Substitutions in an antibody Fv designed against photosystem reaction center subunit H

The target was photosystem reaction center subunit H from an unclassified member of the Candidatus Methanoperedenaceae, and the sequence used may represent a single domain of it.

Target sequence: MAKILAKSLFNKNVMLMDGSRLGIATNVIMDSHGGELVYLVVKPDIGVDIEKYEKQDNSIKIPFIAVRAAKDYALVDETLLV

The binder was an antibody Fv, composed of heavy-chain (HC) and light-chain (LC) variable domains.

Starting design: VH: QVQLQESGAEVMKPGASVKISCKATGYSFPGLLNEWVKQRPGHGLEWIGEIERIEGETYYNEKFKGKATFTADTSSNTAYMQLSSLTSEDSAVYYCARLGGSLDYWGQGTTLTVSS VL: DIELTQSPATLSVTPGDSVSLSCRASQSVDIFLHWYQQKSHESPRLLIKYATISSSGIPSRFSGSGSGTDFTLSINSVETEDFGMYFCQQSYDEPFTFGGGTKLEIK

The predicted pose of the binder on its target:
Amino acid sequence: MAKILAKSLFNKNVMLMDGSRLGIATNVIMDSHGGELVYLVVKPDIGVDIEKYEKQDNSIKIPFIAVRAAKDYALVDETLLV
Amino acid sequence: QVQLQESGAEVMKPGASVKISCKATGYSFPGLLNEWVKQRPGHGLEWIGEIERIEGETYYNEKFKGKATFTADTSSNTAYMQLSSLTSEDSAVYYCARLGGSLDYWGQGTTLTVSS
Amino acid sequence: DIELTQSPATLSVTPGDSVSLSCRASQSVDIFLHWYQQKSHESPRLLIKYATISSSGIPSRFSGSGSGTDFTLSINSVETEDFGMYFCQQSYDEPFTFGGGTKLEIK
């Protein structure tokens, strides 16, 4: 099981499994009790349809359960989004 | 349908420069990253690098720094790769492709022949 | 750079045979391993993405398995149209790299 370090996600391209780019990872949100990563905060590309995503100010939140990290980008499994 | 159309075959002399184009049609916002790949017989496939078409961010394989230069024209949805100081080792088929984590769409390839 | 080693280099089979192609990475690439088919005089075609997920329009006889360092492309009941080159590629770390290929040919 791969361990994801929060700072390793900053400024990475965030890709969907269909080959499209969602945007750039800008932050993470952690559970205050356990310090577990709960959300990835993504600045979406212009023109990306963000209606199906939970919002955070001018960005979107992706449940961390749906995130898999490569060294150079993050991958979002849309089947794990509610 | 997403299609990547590359410019035609080129025959060049050593020391010259060449610019290969890759026009995308049928694109939506998916596929903003454009990859370049080199293929020579006996050397397999080599990733040259990528360009993000909107902001112009580029990432190069170290092996090709100084050899390849990427640009993009958003108004025509076309990416470009310039190869400089050509040698016979630059003779190859060059592909553009769309990155989706994987290379799901490929251009038809551009054959470059460098000969004296 | 992450080295991908494909084996065997050549695989000679009769249509109808089932085969497995191997790709081994020099370090873990997690699930970030993809498979391509390239027929003579054609561009590569994506078969399998993220180790196990079939690309759109790929016949069900193609399947992928593995994670980490050891990956397999399986072709169940090879058809005459399947002969050609097969490459693996990792997208875990730049530079992205390809395996040397396996040639699938008629016996």

The site on the target comprised a loop around M17 and a strand carrying R68, A69 and A70, which turned through K71 and D72 into a strand carrying Y73 and L75. Binder residues are prefixed HC or LC and numbered sequentially along each chain, rather than by an antibody scheme; residues without a prefix belong to the target. All structures were modelled, so every effect on binding is a prediction rather than a measurement. Each mutant was made from the baseline, the best design up to that point, and compared with it.

1. The first mutant combined HC P30->F with LC D30->G, each in the first CDR of its chain. HC P30 had no stable target contact, whereas LC D30 formed a salt bridge with R68. The predicted change in binding was a large decrease, and the baseline was kept. No reliable complex emerged. Glycine cannot pair with arginine and may also have loosened the loop, although the HC substitution could have contributed.

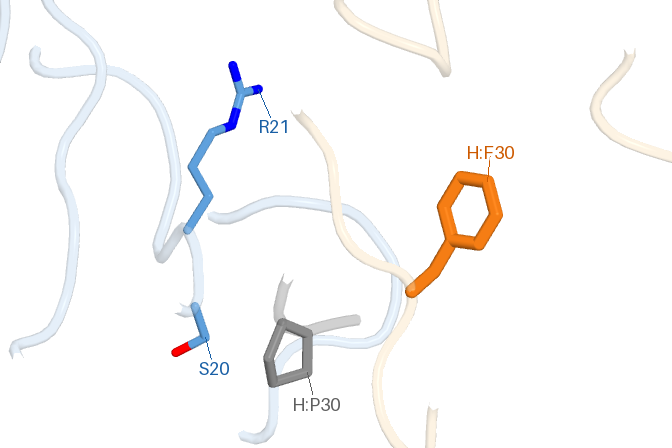
HC P30->F near target S20 and R21, with the mutant laid onto the earlier pose; in the close-ups the old side chain is gray, the new one orange and target residues blue. Here and below, any dashes link polar atoms that lie close in one sampled model; some don't hold up in repeat predictions, and the text doesn't count them.

2. HC F29->N was paired with LC F32->T. HC F29 made no lasting contact, while LC F32, in CDR-L1, lay against R68, A69, A70, Y73 and L75. This sequence was predicted to bind far more loosely and was discarded. Its placement on the target was uncertain. A small, polar threonine probably could not cover the largely nonpolar surface beneath the phenyl ring.

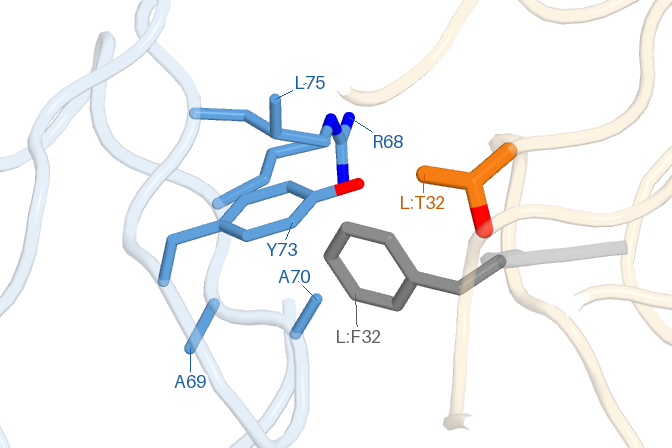
LC F32->T with target R68, A69, A70, Y73 and L75.

3. HC P30->T, at a position without a stable contact, accompanied LC F32->I, which replaced the ring spanning both target strands. When these were introduced into the baseline, predicted binding declined sharply, and neither was retained. Again there was no dependable pose. Isoleucine is hydrophobic but branched, so the result suggested that shape mattered as well as nonpolar character, subject to any effect of losing the HC proline.

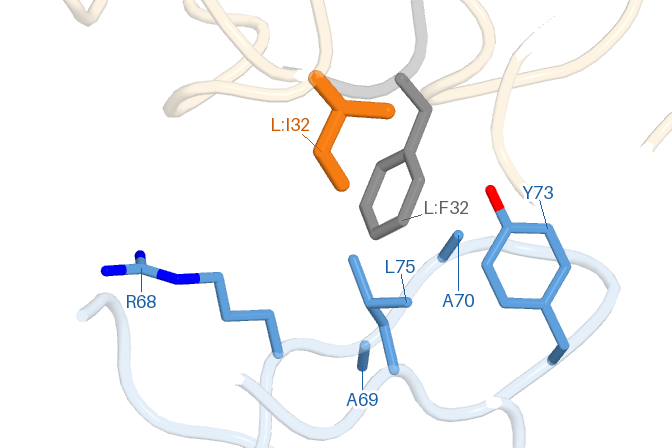
LC F32->I with target R68, A69, A70, Y73 and L75.

4. HC G31->S altered a CDR-H1 residue that grazed R21, and LC F32->H altered the ring resting on the R68 to L75 surface. The mutant was expected to bind much less avidly than the baseline and was set aside. The model gave no trustworthy arrangement. Histidine is flat but smaller and more polar than phenylalanine, and plausibly suited the alanines and leucine poorly; the serine's effect was not separable.

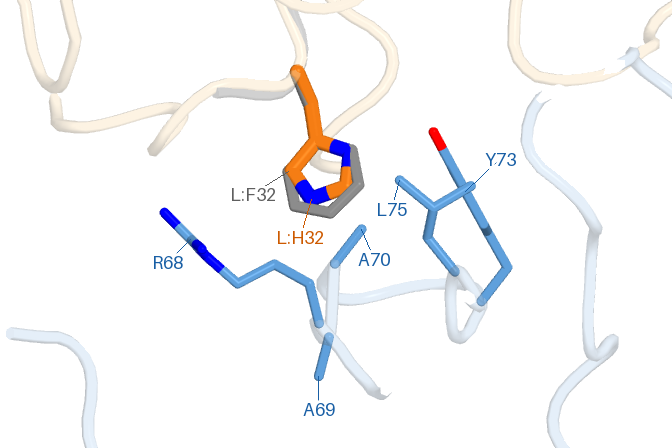
LC F32->H, with the mutant laid onto the earlier pose, beside target R68, A69, A70, Y73 and L75.

5. HC F29->Y added a hydroxyl to a residue with no persistent contact, while LC D30->S replaced the salt-bridge partner of R68. The computed effect on binding was a decrease, leaving the baseline unchanged. The pose was unresolved. Serine can form hydrogen bonds but carries no charge, so this mutant, like the glycine mutant, was consistent with a preference for an acid opposite R68.

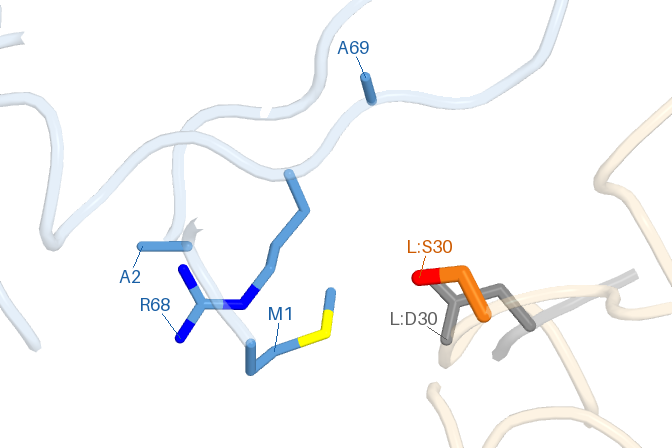
LC D30->S with target M1, A2, R68 and A69.

6. HC L99->W, in CDR-H3, was combined with LC Y50->F, in CDR-L2. The leucine only brushed M15 and G19, and the tyrosine rested on M17 and L75. The resulting sequence was predicted to bind with about the same tightness and was not adopted. HC W99 settled against M15 and Y73, and LC F50 preserved the tyrosine's contacts, but LC I53 lost its contact with M17. The hydroxyl appeared dispensable, although gains and losses may have cancelled.

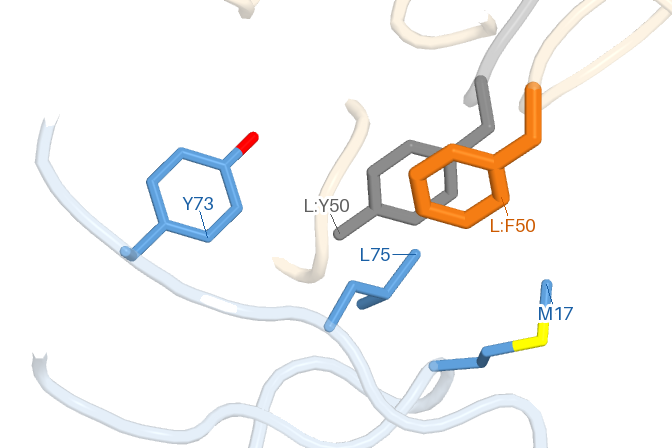
LC Y50->F with target M17, Y73 and L75.

7. HC S28->T and HC L33->N both fell in CDR-H1. The serine had no stable contact, and the leucine lay against M15. With their introduction, predicted binding improved, and this mutant became the baseline. Neither new residue engaged the target consistently, so the contacts did not explain the gain. An effect on loop conformation was possible, and the leucine's contact with M15 seemed expendable.

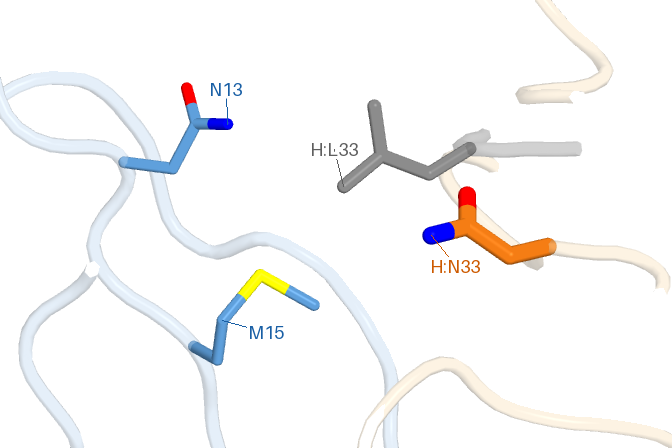
HC L33->N with target N13 and M15.

8. LC I53->V shortened a CDR-L2 side chain touching M17, and LC E94->R reversed a charge in CDR-L3. The glutamate had sat near D72 in the starting design but had no stable contact in this baseline. The mutant was expected to bind more avidly, and both substitutions were carried forward. LC R94 formed a salt bridge with D72, LC V53 lightly touched M17 and T79, and HC L32 came to rest on G19. Placing a base opposite the target's acid was the likeliest explanation, though it was not tested alone.

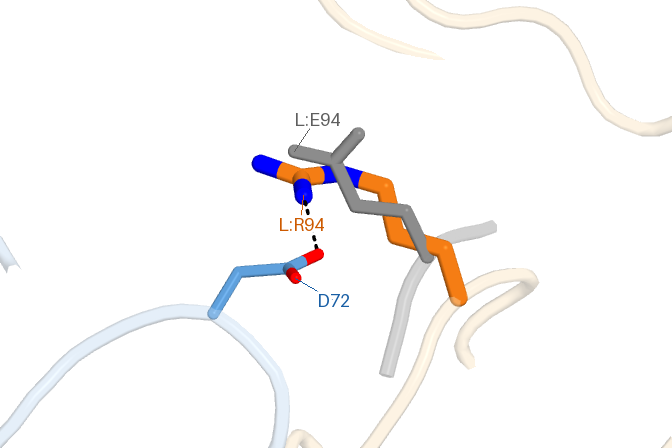
LC E94->R with target D72.

9. HC E55->D shortened an acidic CDR-H2 residue that had no lasting target contact. The predicted change in binding was essentially none, and the baseline stood. The aspartate likewise made no stable contact. Elsewhere, the framework residue LC K49 gained a hydrogen bond to the M17 backbone, while LC D93 lost its salt bridge with K71. A conservative substitution away from the target presumably mattered little.

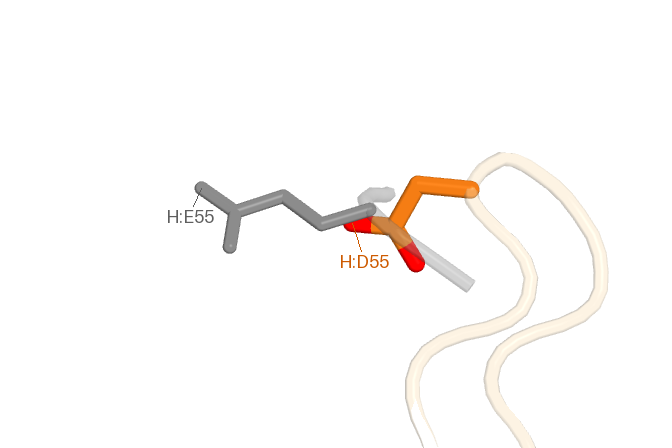
HC E55->D, with the earlier binder laid onto the new pose and no target residue near enough to be drawn.

10. HC G101->A was paired with LC D93->E. The CDR-H3 glycine skimmed M17, D18 and G19; the CDR-L3 aspartate lay against K71 and formed a salt bridge with it, close to the like-charged D72. This sequence was predicted to bind more loosely and was dropped. The pose shifted, leaving HC A101 in slight contact with Y73, while LC E93 kept the packing and salt bridge with K71. Since that pairing survived, the added methyl group may have crowded the M17 loop, or the longer acid may have displaced the binder.

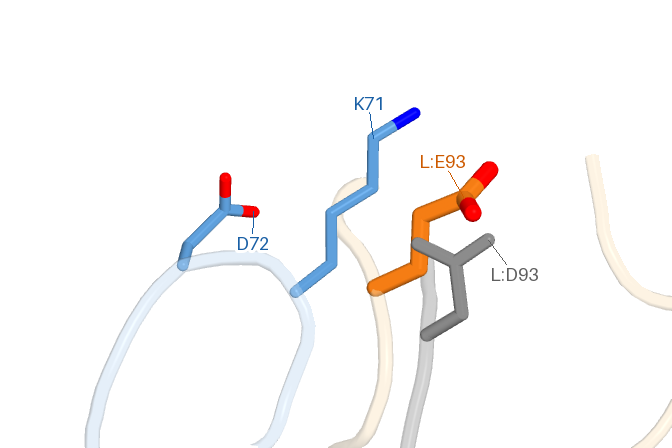
LC D93->E with target K71 and D72.

11. LC F96->D placed an acid at a CDR-L3 position where phenylalanine had no stable target contact. On its introduction, predicted binding improved, and the mutant became the baseline. The pose shifted and LC D96 formed a salt bridge with K71, from which LC D93 disengaged, also leaving the vicinity of D72. HC Y59 gained a hydrogen bond to D72 and LC I31 reached D77, although LC R94 now lay near the like-charged K71. The gain belonged to this single substitution, probably because it paired the lysine with an acid while relieving repulsion from D72.

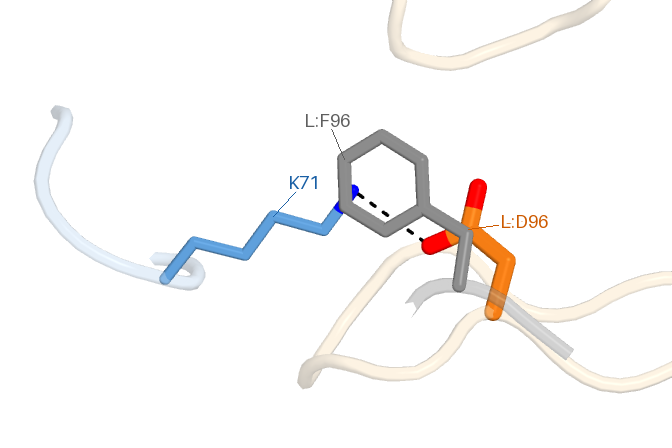
LC F96->D with target K71.

12. HC R53->H, at a CDR-H2 position without a stable contact, accompanied LC R94->G. The LC arginine lay against K71, despite their like charges, and formed a salt bridge with D72. The mutant was expected to bind far less avidly and was rejected. HC H53 made no steady contact, and LC G94 scarcely reached D72. As the pose shifted, LC D93 regained K71 and LC S91 hydrogen-bonded to Y73, but the interactions of LC D96 with K71, HC Y59 with D72 and LC I31 with D77 disappeared. The arginine seemed to have supported this wider arrangement.

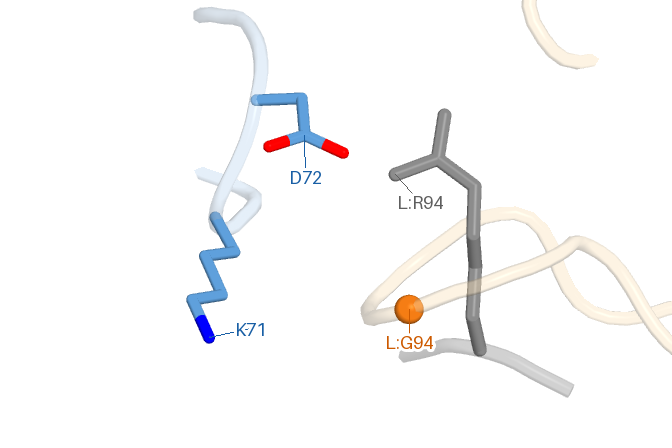
LC R94->G with target K71 and D72.

13. HC I54->D introduced a charge at a CDR-H2 position with no persistent contact, and LC I31->L changed a CDR-L1 residue lying against R68 and D77. The computed effect on binding was a decrease, so the baseline remained. LC L31 touched the same residues, and HC D54 had no stable partner. The contacts therefore offered no explanation, and the cost could not be assigned to either substitution.

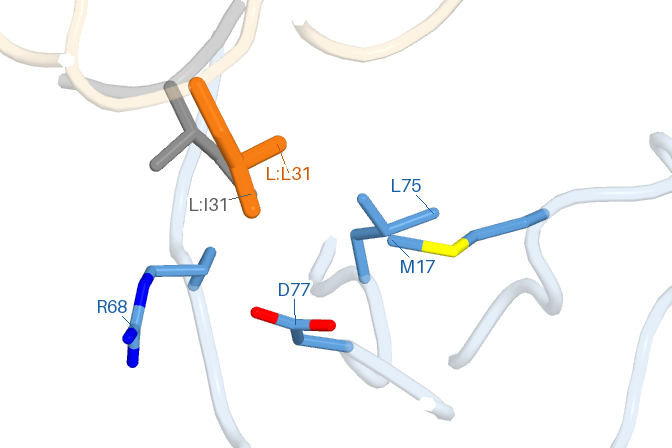
LC I31->L with target M17, R68, L75 and D77.

14. LC F32->T and LC Y50->H replaced the ring covering the R68 to L75 surface and the ring resting on M17 and L75. This sequence was predicted to bind much more loosely and was not kept. No credible pose was obtained. Both replacements were smaller and less hydrophobic, which probably left the patch around L75 poorly covered. The histidine's share was unclear, since the threonine had already accompanied a large predicted loss.

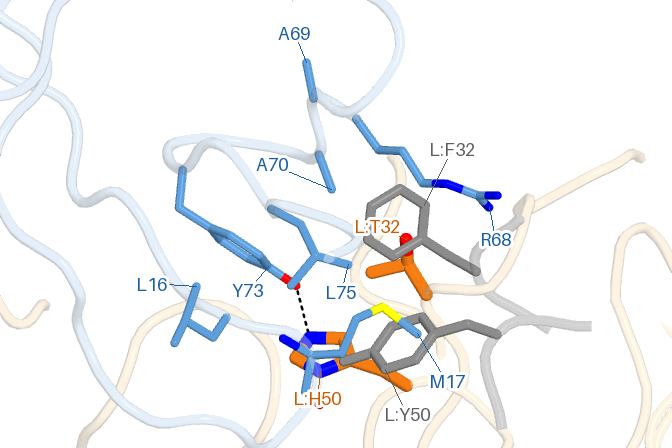
LC F32->T and LC Y50->H with target L16, M17, R68, A69, A70, Y73 and L75.

15. LC F32->I was combined with LC R94->N, altering both the ring across the target strands and the salt-bridge partner of D72. When these entered the baseline, predicted binding declined steeply, and they were abandoned. LC I32 only grazed R68, A70 and L75. LC N94 touched and hydrogen-bonded to K71 but did not engage D72. A neutral hydrogen bond apparently could not offset the combined loss of aromatic packing and charge pairing.

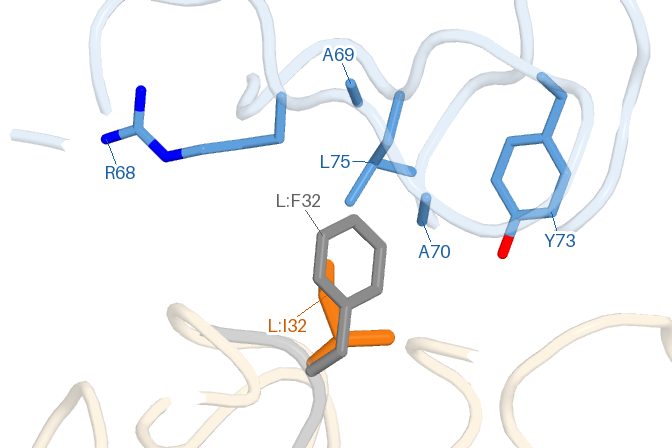
LC F32->I with target R68, A69, A70, Y73 and L75.

16. LC F32->V was paired with LC Y92->W. The phenylalanine covered the strand surface, while the CDR-L3 tyrosine lay on A70 and shared a backbone-to-backbone hydrogen bond with K71. The mutant was expected to bind far less avidly, and the baseline was retained. LC W92 kept both interactions and extended to A69, but LC V32 made only marginal contact with L75. The loss most likely arose from the valine, with the larger neighbouring ring unable to compensate.

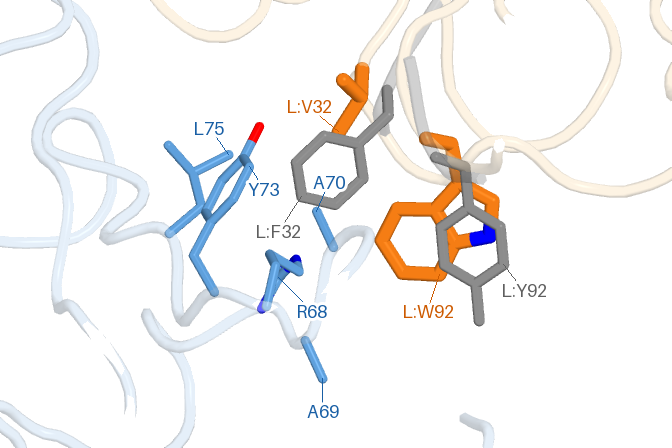
LC F32->V and LC Y92->W with target R68, A69, A70, Y73 and L75.

17. HC R53->Y changed a residue without a stable contact, and LC Y50->G removed the side chain resting on M17 and L75. The predicted change in binding was a large decrease, and neither was carried forward. The complex could not be modelled with confidence. Together with the tolerated phenylalanine and the unfavorable histidine mutant, this suggested a need for a hydrophobic ring at LC position 50, although an indirect role for HC R53 remained possible.

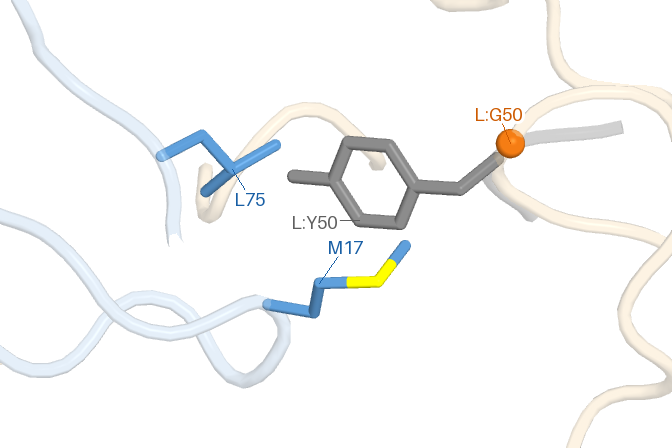
LC Y50->G with target M17 and L75.

18. HC Y59->R and LC R94->H altered the partners of D72. The CDR-H2 tyrosine hydrogen-bonded to it, and the arginine formed a salt bridge with it while lying against K71. This sequence was predicted to bind far more loosely, and the baseline stood. HC R59 formed its own salt bridge with D72, and LC H94 touched and hydrogen-bonded to that residue, but the salt bridge between LC D96 and K71 was lost. Satisfying D72 thus seemed insufficient without a geometry that also paired K71.

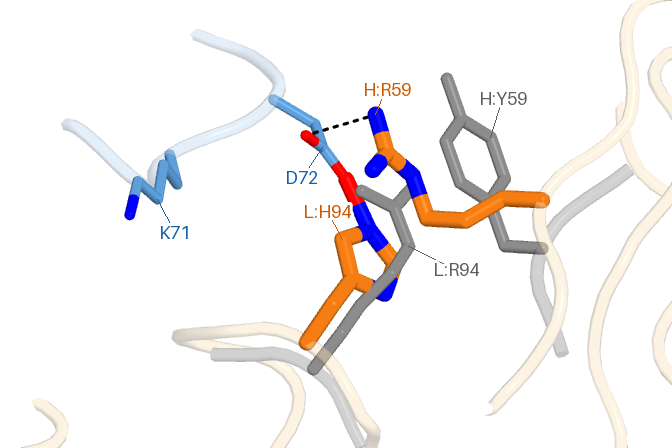
LC R94->H and HC Y59->R with target K71 and D72.

The best design overall was mutant 11, which carried HC S28->T, HC L33->N, LC I53->V, LC E94->R and LC F96->D. It was predicted to bind far better than the starting design, and its interface was modelled with confidence.

Final design: VH: QVQLQESGAEVMKPGASVKISCKATGYTFPGLNNEWVKQRPGHGLEWIGEIERIEGETYYNEKFKGKATFTADTSSNTAYMQLSSLTSEDSAVYYCARLGGSLDYWGQGTTLTVSS VL: DIELTQSPATLSVTPGDSVSLSCRASQSVDIFLHWYQQKSHESPRLLIKYATVSSSGIPSRFSGSGSGTDFTLSINSVETEDFGMYFCQQSYDRPDTFGGGTKLEIK

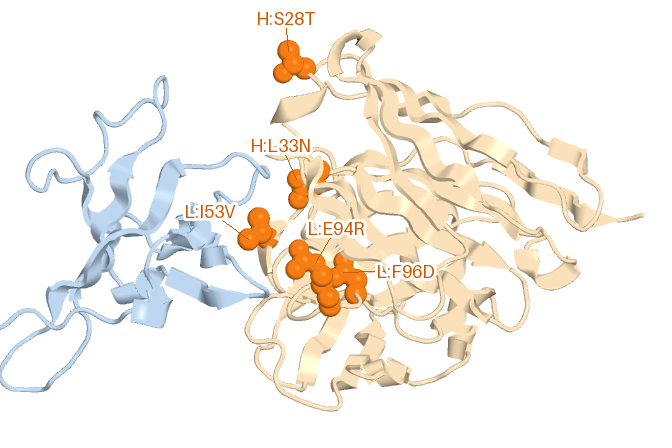
The whole final complex, with the target pale blue, the binder pale orange and the side chains differing from the starting design as orange spheres.

The predictions favored an interface carried mainly by the LC, with aromatic packing bordered by complementary charges. They favored phenylalanine at LC position 32, across R68, A69, A70, Y73 and L75, and tyrosine or phenylalanine at LC position 50, over M17 and L75. An acid at LC position 30 suited R68. At the turn, the preferred arrangement placed LC D96 against K71 and LC R94 against D72, assisted by the hydrogen bond from HC Y59. Supporting contacts came from LC Y92 on A70 and the K71 backbone, LC I31 on R68 and D77, LC V53 and LC K49 at M17, and HC L99 on D18 and G19.

The predictions disfavored smaller, branched or polar replacements for the rings at LC positions 32 and 50, removal of the charge at LC position 30 or 94, and rearrangements that broke the pairing of LC D96 with K71. Because only LC F96->D and HC E55->D were examined alone, the other preferences were inferred from paired substitutions.